Interviewer: The target is a DUF4347 domain-containing protein from Enterobacterales, possibly a single domain of it: MILIVCTDDPELEHVASASMAQYQSVFKSSYKIFHSELRLLEQNENLFIISHGAFQGDNDRPVIGDKAQAFYVNGDTLYLNVKSIFPPGYTGNVYIDACESADSTEVLLSFAQTFYLELHADSPASKVFGLTGVSSGLIPLPDNTAWVNVSLENQ

The starting nanobody is: QVQLQESGGGLVQPGGSLRLSCAASGRTFSDYFMSWFRQAPGKEREFVATAAKSGSGTFYADSVQGRFTVSRDNAKNTVYLQMNSLKPEDTAVYYCAIGESGGSESDALYWGQGTQVTVSS

Co-folded model of the target and the binder:
């Protein structure tokens, strides 16, 4: 499932449609969080979150949301808002395709890490991946080395 | 024609609760998102919460998650905001909005006039 986490963004809609067109075996459905009633994920279905990201975008906290706009959300709040789409015993992985979604410091967790900590409490078998720095182009395939596994960072 | 009327605002102590209502008239909005925004003095208007068409699809801003609950009654063409554990930072004018999307101020088609919520000891 592709999930677009923005209000209205033609650029991200194009990224979703182009990724589905090019890699139909990987990207099978696309939803916009503010325009769609979301469906339940399958037990092992991967979730691809696409958005615009900023590591210190909201009072020095990592957020995703609109490119230039009033809507932003942090990782734990995003999970709490969408947690009903995760079936009991969910084993799929979450890929957060947003700028700086895996950026962190010794004292500040990444967006992807804050999402992971909430997801892990409900779905301990699932992994979360983010991207460091700039994100652009089509959604990277799951085997792309650009994905940072935040589930492996020392907790 | 189309009118949105908010109600339920007022003065409340910290830790208190309020329930806002927004009744829409002039047409049916069952196929639209119904949303709450707020504007504090000297700040830009911000997203609070939205309810999708069925009312089961909800989304909350960081600042209100776990404290506020949005709901809707499509038969009454009405959206509600239950506000619990209120803080002084929740002091604002609360606006209801109706549009094809839930999170964008610019995508809202219709706005209410607003209702004042003041949280002060």
């Amino acid at each position: 499932m592709i999930l677009i986490v923005c209000t209205d963004d033609p650029e991200l809609e194009h990224v979703a449609s182009a990724s589905m067109a090019q890699y139909q075996s990987v990207f099978k459905s696309s939803y916009k969080i503010f325009h769609s009633e979301l469906r339940l994920l399958e037990q092992n279905e991967n979730l691809f979150i696409i958005s615009h990201g900023a590591f210190q975008g909201d009072n020095d906290r990592p957020v995703i949301g609109d490119k230039a706009q009033a809507f932003y959300v942090n990782g734990d709040t995003l999970y709490l808002n969408v947690k009903s789409i995760f079936p009991p015993g969910y084993t799929g992985n979450v890929y957060i395709d947003a700028c700086e979604s895996a950026d962190s410091t010794e004292v500040l967790l990444s967006f992807a890490q804050t999402f992971y900590l909430e997801l892990h409490a409900d779905s301990p078998a699932s992994k979360v991946f983010g991207l460091t720095g700039v994100s652009s182009g089509l959604i990277p395939l799951p085997d792309n080395t650009a994905w940072v596994n935040v589930s492996l960072e020392n907790q | 024609q189309v009118q949105l009327q908010e109600s339920g605002g007022g003065l409340v102590q910290p830790g208190g609760s309020l329930r806002l209502s927004c009744a829409a008239s002039g047409r049916t909005f069952s196929d639209y998102f119904m949303s709450w925004f707020r504007q504090a003095p000297g700040k830009e208007r911000e997203f609070v919460a939205t309810a999708a068409k069925s009312g089961s699809g909800t989304f909350y801003a960081d600042s209100v998650q776990g404290r506020f609950t949005v709901s809707r009654d499509n038969a009454k063409n009405t959206v509600y905001l239950q506000m619990n554990s209120l803080k002084p930072e929740d002091t604002a004018v609360y606006y209801c909005a109706i549009g094809e999307s839930g999170g964008s101020e610019s995508d809202a088609l219709y706005w209410g006039q607003g209702t004042q919520v003041t949280v002060s000891s």

How does it sit?

Designer: All structures here are computed, and every binding outcome is a prediction, not a measurement. Numbering runs sequentially along each chain. CDR1 and CDR3 meet the target's Phe34–His35 loop, CDR2 reaches target Phe34 and Glu37, and the framework rests against target Thr77, Leu80 and Asn81.

Interviewer: The first candidate combines p.Ser101Leu, p.Ser104Leu and p.Asp107Glu. The original residues lie by target His35, Thr7 and Asp8, respectively. What happens?

Designer: Predicted affinity decreases sharply. No reliable pose emerges, so contacts cannot explain why.

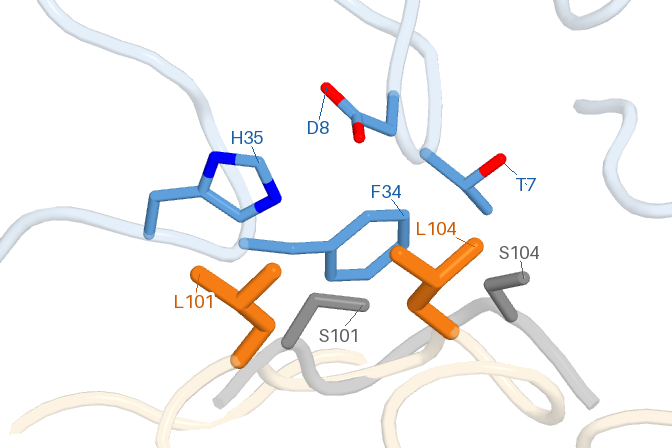
The p.Ser101Leu and p.Ser104Leu sites near target Thr7 and His35, with old side chains gray, new ones orange and target residues blue. The close-ups each come from a single predicted structure, whose polar contacts are dashed; some don't hold up in repeat predictions, and the text doesn't count them.

Interviewer: What about p.Gly57Gln, where the CDR2 glycine has no lasting contact?

Designer: It is predicted to strengthen binding and becomes the running best. Glutamine lies against target Glu37 and Leu38 and hydrogen-bonds to the latter's backbone, apparently reaching surface that glycine cannot.

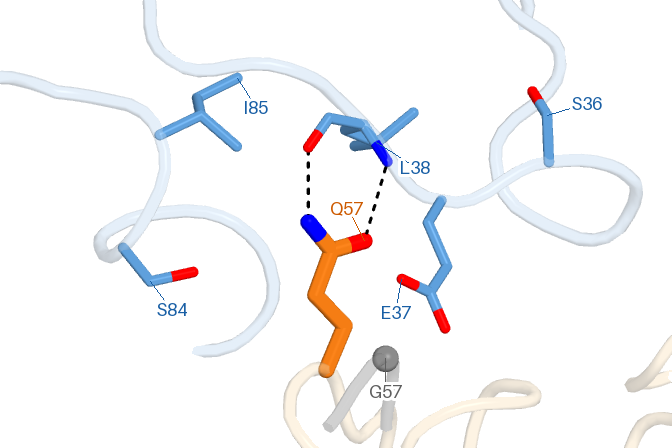
The p.Gly57Gln site with target Glu37 and Leu38.

Interviewer: Next come p.Phe33Arg, p.Lys53Val and p.Asp107Phe. Binder Phe33 touches target Phe34 and His35, Lys53's backbone bonds to target Glu37, and Asp107 is near target Asp8.

Designer: Together they are predicted to destabilize the complex. Phe107 gains contacts, but Arg33 misses target His35, Val53 only grazes target Glu37, and binder Gly102 loses its backbone bond to target Phe34. Those losses may outweigh the gains.

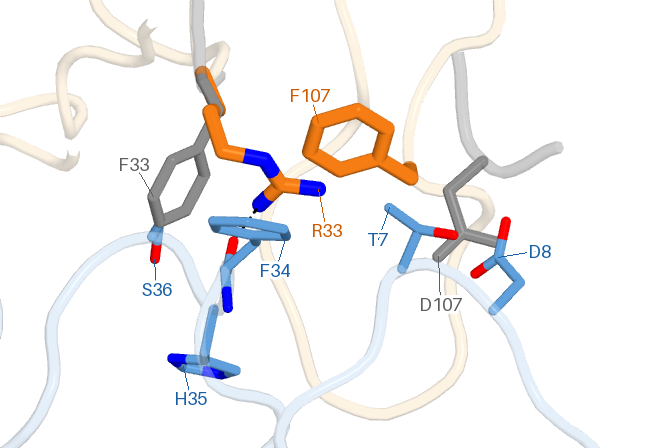
The p.Asp107Phe and p.Phe33Arg sites near target Asp8 and Phe34, with the old binder overlaid on the new pose.

Interviewer: And p.Phe33Gly alone, replacing that ring against target Phe34 and His35?

Designer: Predicted affinity decreases steeply. Glycine makes no stable contact, and several CDR2 contacts with target Glu37 disappear, suggesting that the ring also steadies its neighbours.

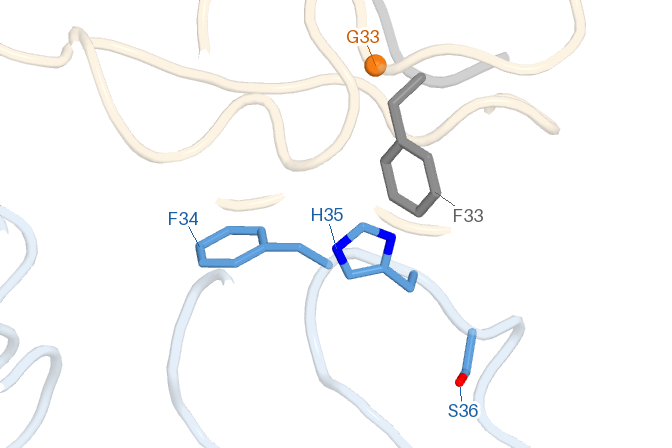
The p.Phe33Gly site with target Phe34 and His35.

Interviewer: How about p.Ala52Met with p.Ser104Gly? Alanine touches target Glu37, and serine touches target Thr7.

Designer: The pair is predicted to weaken binding. Methionine adds contact with target Phe34, but Gly104 leaves target Thr7 and CDR3's backbone bonds shift. Either substitution could be responsible.

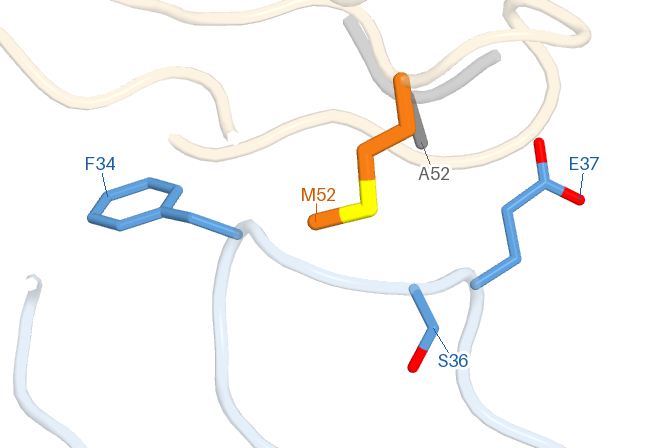
The p.Ala52Met site with target Phe34 and Glu37.

Interviewer: Take p.Lys53Trp and p.Ser56Ala. Lysine's backbone bonds to target Glu37, which the serine only brushes.

Designer: Predicted affinity is essentially unchanged. Tryptophan rests on target Ser36 and Glu37, while alanine makes no lasting contact. Their effects may be small or may cancel.

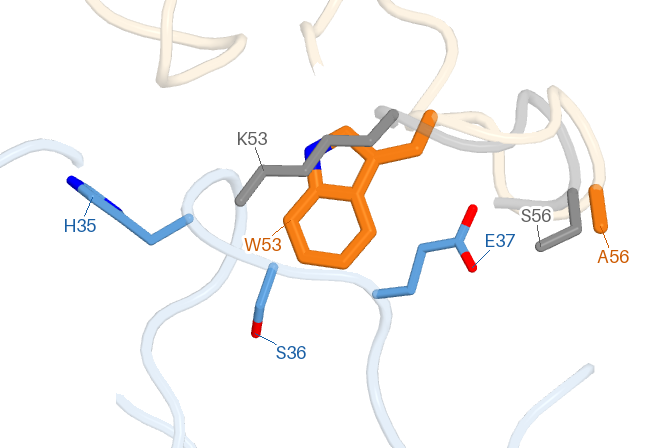
The p.Lys53Trp and p.Ser56Ala sites with target Ser36 and Glu37.

Interviewer: What of p.Gly102Phe and p.Gly103Ile? Gly102 bonds backbone to backbone with target Phe34, and Gly103 skims target Thr7 and Phe34.

Designer: They are predicted to destabilize the complex. The backbone bond survives and isoleucine contacts target Thr7, Phe34 and Phe71, but binder Phe47 loses target Phe71. Added bulk may displace existing packing.

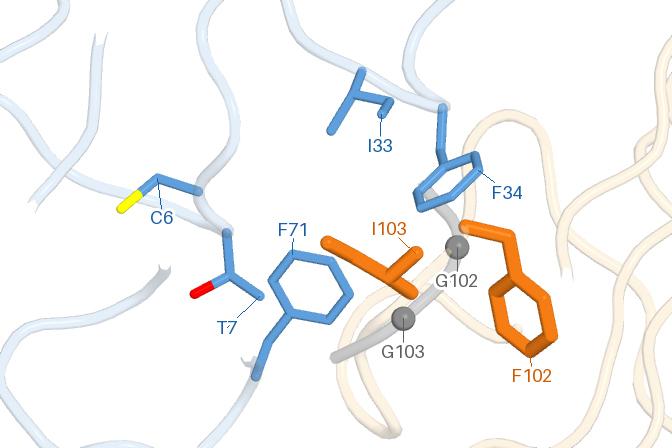
The p.Gly102Phe and p.Gly103Ile sites with target Thr7, Phe34 and Phe71.

Interviewer: Now p.Phe33Trp with p.Phe59Leu. Binder Phe33 meets target Phe34 and His35, while Phe59 meets target Ile33, Phe34 and Asn81.

Designer: Predicted affinity increases greatly, making this the running best. Tryptophan extends to target Ser36, leucine keeps the same partners, and binder Gln57 gains a bond to target Ser36's backbone. The larger ring plausibly covers the loop better, though this candidate cannot separate the substitutions.

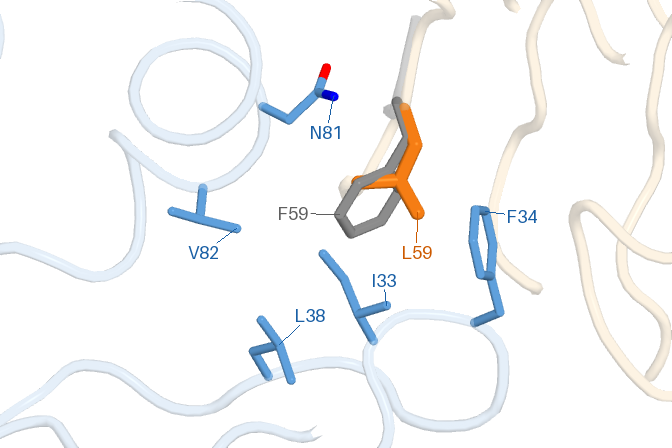
The p.Phe59Leu site with target Ile33, Phe34 and Asn81.

Interviewer: What does p.Gly103Asn do, where glycine lightly touches target Thr7 and Phe34?

Designer: It is predicted to weaken binding, although asparagine contacts both and hydrogen-bonds to target Thr7. The contacts don't explain that; perhaps the loop needs glycine's flexibility.

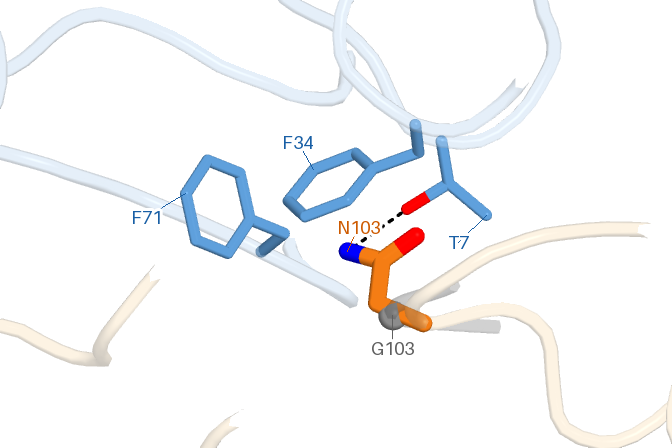
The p.Gly103Asn site with target Thr7 and Phe34.

Interviewer: And p.Asp107Phe alone, at the negative charge beside target Asp8?

Designer: Predicted affinity holds about level. The ring settles against target Asp8, so the like-charge pairing it replaces probably costs little.

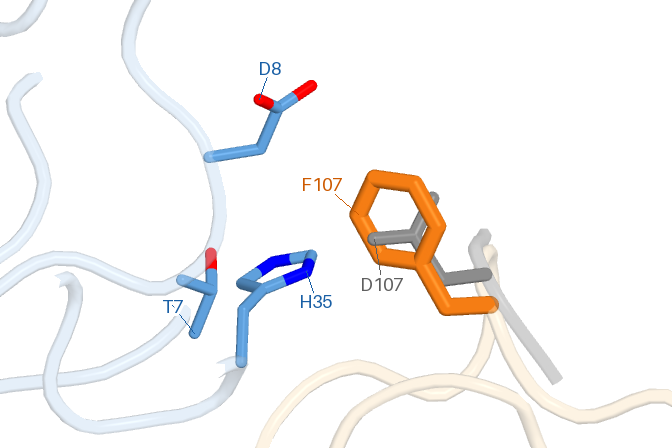
The p.Asp107Phe site with target Thr7 and Asp8.

Interviewer: Consider p.Trp33Tyr, p.Leu59Phe and p.Asp107Ser. Tryptophan covers target Phe34 through Ser36, leucine touches target Ile33, Phe34 and Asn81, and aspartate neighbours target Asp8.

Designer: This is predicted to destabilize the complex severely. Tyrosine still meets the loop, Phe59 touches more surface, and Ser107 has no stable partner. Binder Phe47 loses target Phe34, and Gln57 its bond to target Ser36, which may indicate a poorer fit.

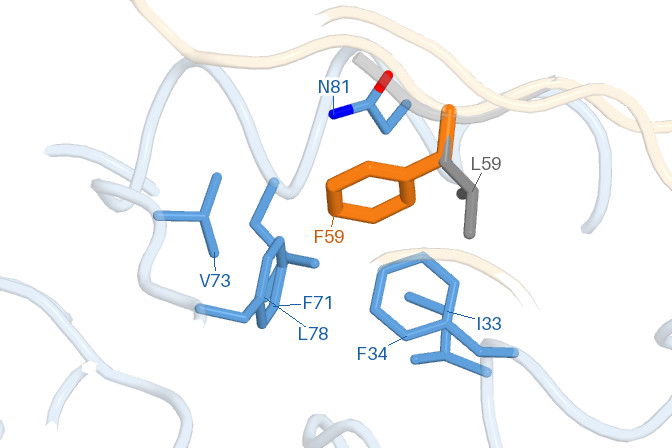
The p.Leu59Phe site with target Ile33, Phe34, Phe71 and Asn81.

Interviewer: What about p.Ser56Asp, where serine grazes target Glu37?

Designer: Predicted binding stays much the same. Aspartate makes no persistent contact, perhaps avoiding repulsion that way.

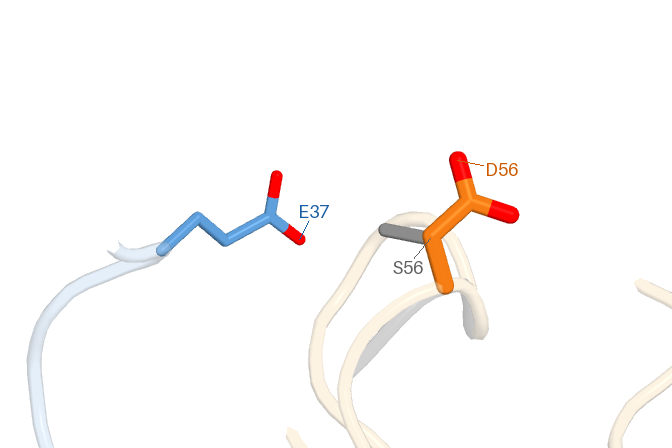
The p.Ser56Asp site with target Glu37.

Interviewer: Then p.Lys53Arg, p.Ser54Asp and p.Ser104Asn? Lys53 and Ser54 hydrogen-bond to target Glu37, and Ser104 touches target Thr7.

Designer: Predicted affinity decreases. Arginine and asparagine preserve their predecessors' contacts, but Asp54 trades hydrogen bonds for a like charge beside target Glu37, making it the likeliest cause. Binder Trp33 also loses target Ser36.

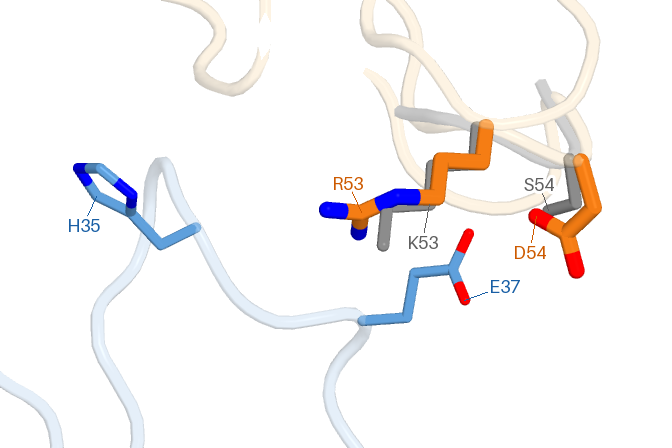
The p.Lys53Arg and p.Ser54Asp sites with target His35 and Glu37.

Interviewer: How do p.Trp33Gln, p.Leu59Tyr and p.Asp107His fare? The originals meet target Phe34 through Ser36, target Ile33, Phe34 and Asn81, and target Asp8, respectively.

Designer: They are predicted to weaken binding. Glutamine and tyrosine bond to the target backbone and histidine touches target Asp8, but that seemingly cannot replace tryptophan's broad packing. Binder Thr50, Ala52 and Gln57 also lose contacts.

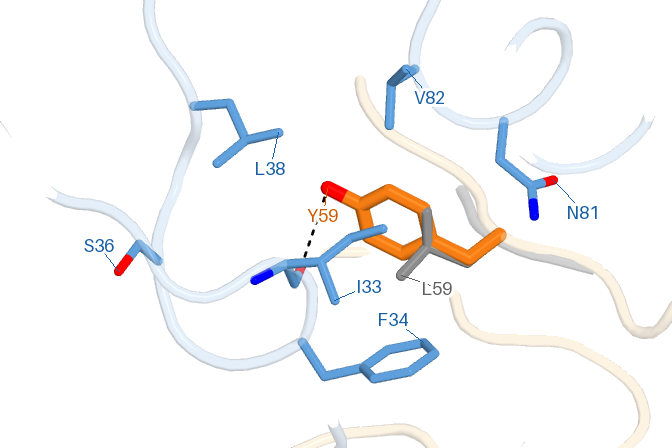
The p.Leu59Tyr site with target Ile33, Phe34 and Asn81.

Interviewer: And p.Gly102Pro, at the backbone bond to target Phe34?

Designer: Predicted affinity decreases drastically. Proline touches target Phe34, but the bond is gone, and binder Trp33, Thr50 and Gln57 lose contacts. Proline's missing amide hydrogen and rigid ring are both plausible causes.

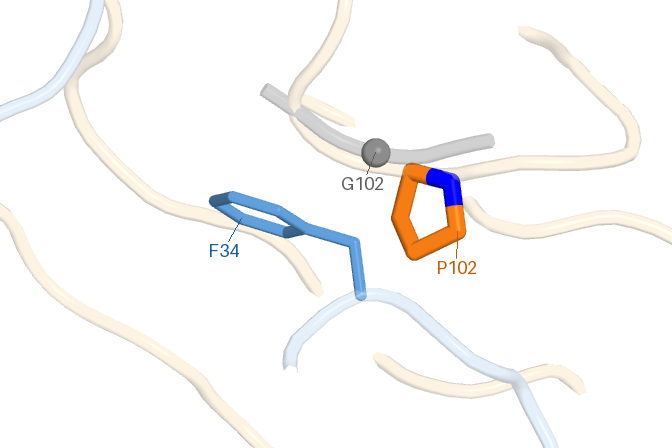
The p.Gly102Pro site with target Phe34.

Interviewer: Next are p.Ala52Ser, p.Lys53Trp and p.Glu100Lys. Alanine touches target Glu37, lysine's backbone bonds to it, and glutamate brushes target His35.

Designer: This candidate is predicted to stabilize the complex and becomes the running best. Binder Ser52, Trp53 and Ser56 all hydrogen-bond to target Glu37, although Gln57's bond to target Ser36 goes. Lys100 remains peripheral. Surrounding the carboxylate with donors probably helps, but no single substitution can be credited.

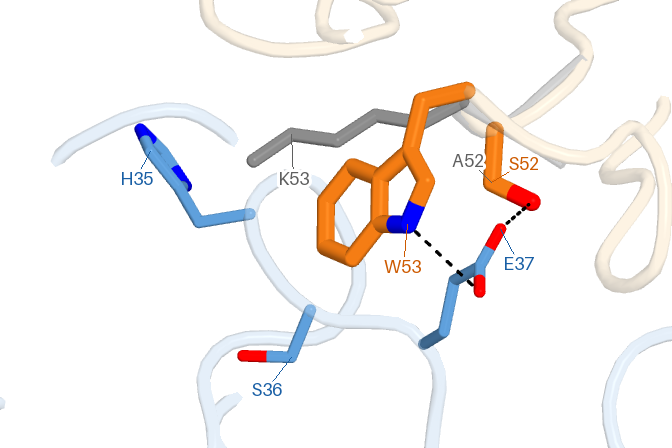
The p.Lys53Trp and p.Ala52Ser sites with target Ser36 and Glu37.

Interviewer: What about p.Trp33Phe, where tryptophan spans target Phe34, His35 and Ser36?

Designer: It is predicted to weaken binding. Phenylalanine touches the same residues, so tryptophan's advantage presumably lies in its broader surface.

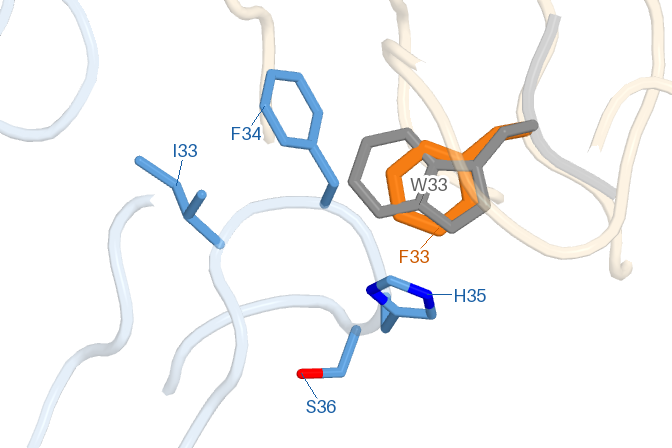
The p.Trp33Phe site with target Phe34, His35 and Ser36.

Interviewer: And p.Ser52Ala, p.Ser101Thr and p.Asp107Glu? Ser52 bonds to target Glu37, Ser101 touches target His35, and Asp107 sits near target Asp8.

Designer: Predicted affinity decreases heavily. Threonine and glutamate keep the old contacts, but binder positions 52 and 56 stop hydrogen-bonding to target Glu37, and Phe47 loses target Phe34. The lost bonds are a likely contributor.

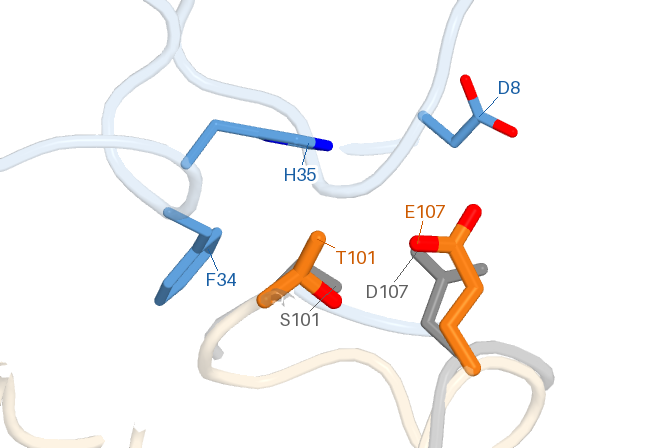
The p.Ser101Thr and p.Asp107Glu sites with target Asp8 and His35.

Interviewer: Which design comes out best overall?

Designer: The one carrying p.Phe33Trp, p.Ala52Ser, p.Lys53Trp, p.Gly57Gln, p.Phe59Leu and p.Glu100Lys, with predicted affinity far above the start: QVQLQESGGGLVQPGGSLRLSCAASGRTFSDYWMSWFRQAPGKEREFVATASWSGSQTLYADSVQGRFTVSRDNAKNTVYLQMNSLKPEDTAVYYCAIGKSGGSESDALYWGQGTQVTVSS

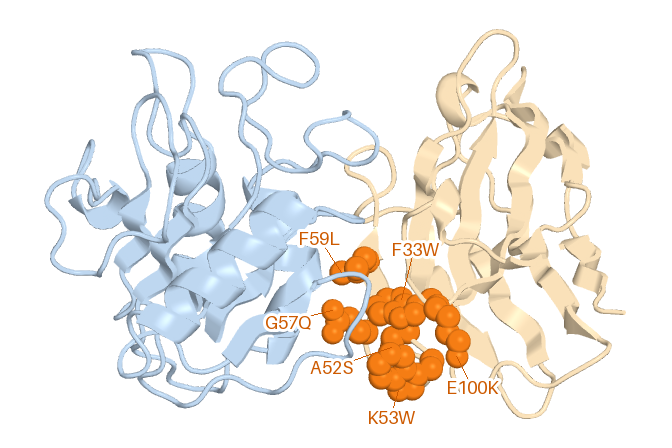
The final complex, target pale blue and binder pale orange, with side chains that differ from the start as orange spheres.

Interviewer: So what does this target want?

Designer: The predictions favor tryptophan at binder position 33, across target Phe34 through Ser36, and glutamine at 57, reaching target Leu38. The best design also surrounds target Glu37 with neutral hydrogen-bond donors at binder positions 52, 53, 54 and 56, and places Leu59 against target Ile33, Phe34 and Asn81, though those choices are not isolated. Framework Phe47, Tyr60, Asp62 and Gln65 supply further contacts but are never varied.

In CDR3, the predictions favor keeping Gly102 and Gly103, while 107 tolerates phenylalanine. They argue against a smaller residue at 33, proline at 102, bulk at 103 and, more tentatively, negative charge at 54 beside target Glu37.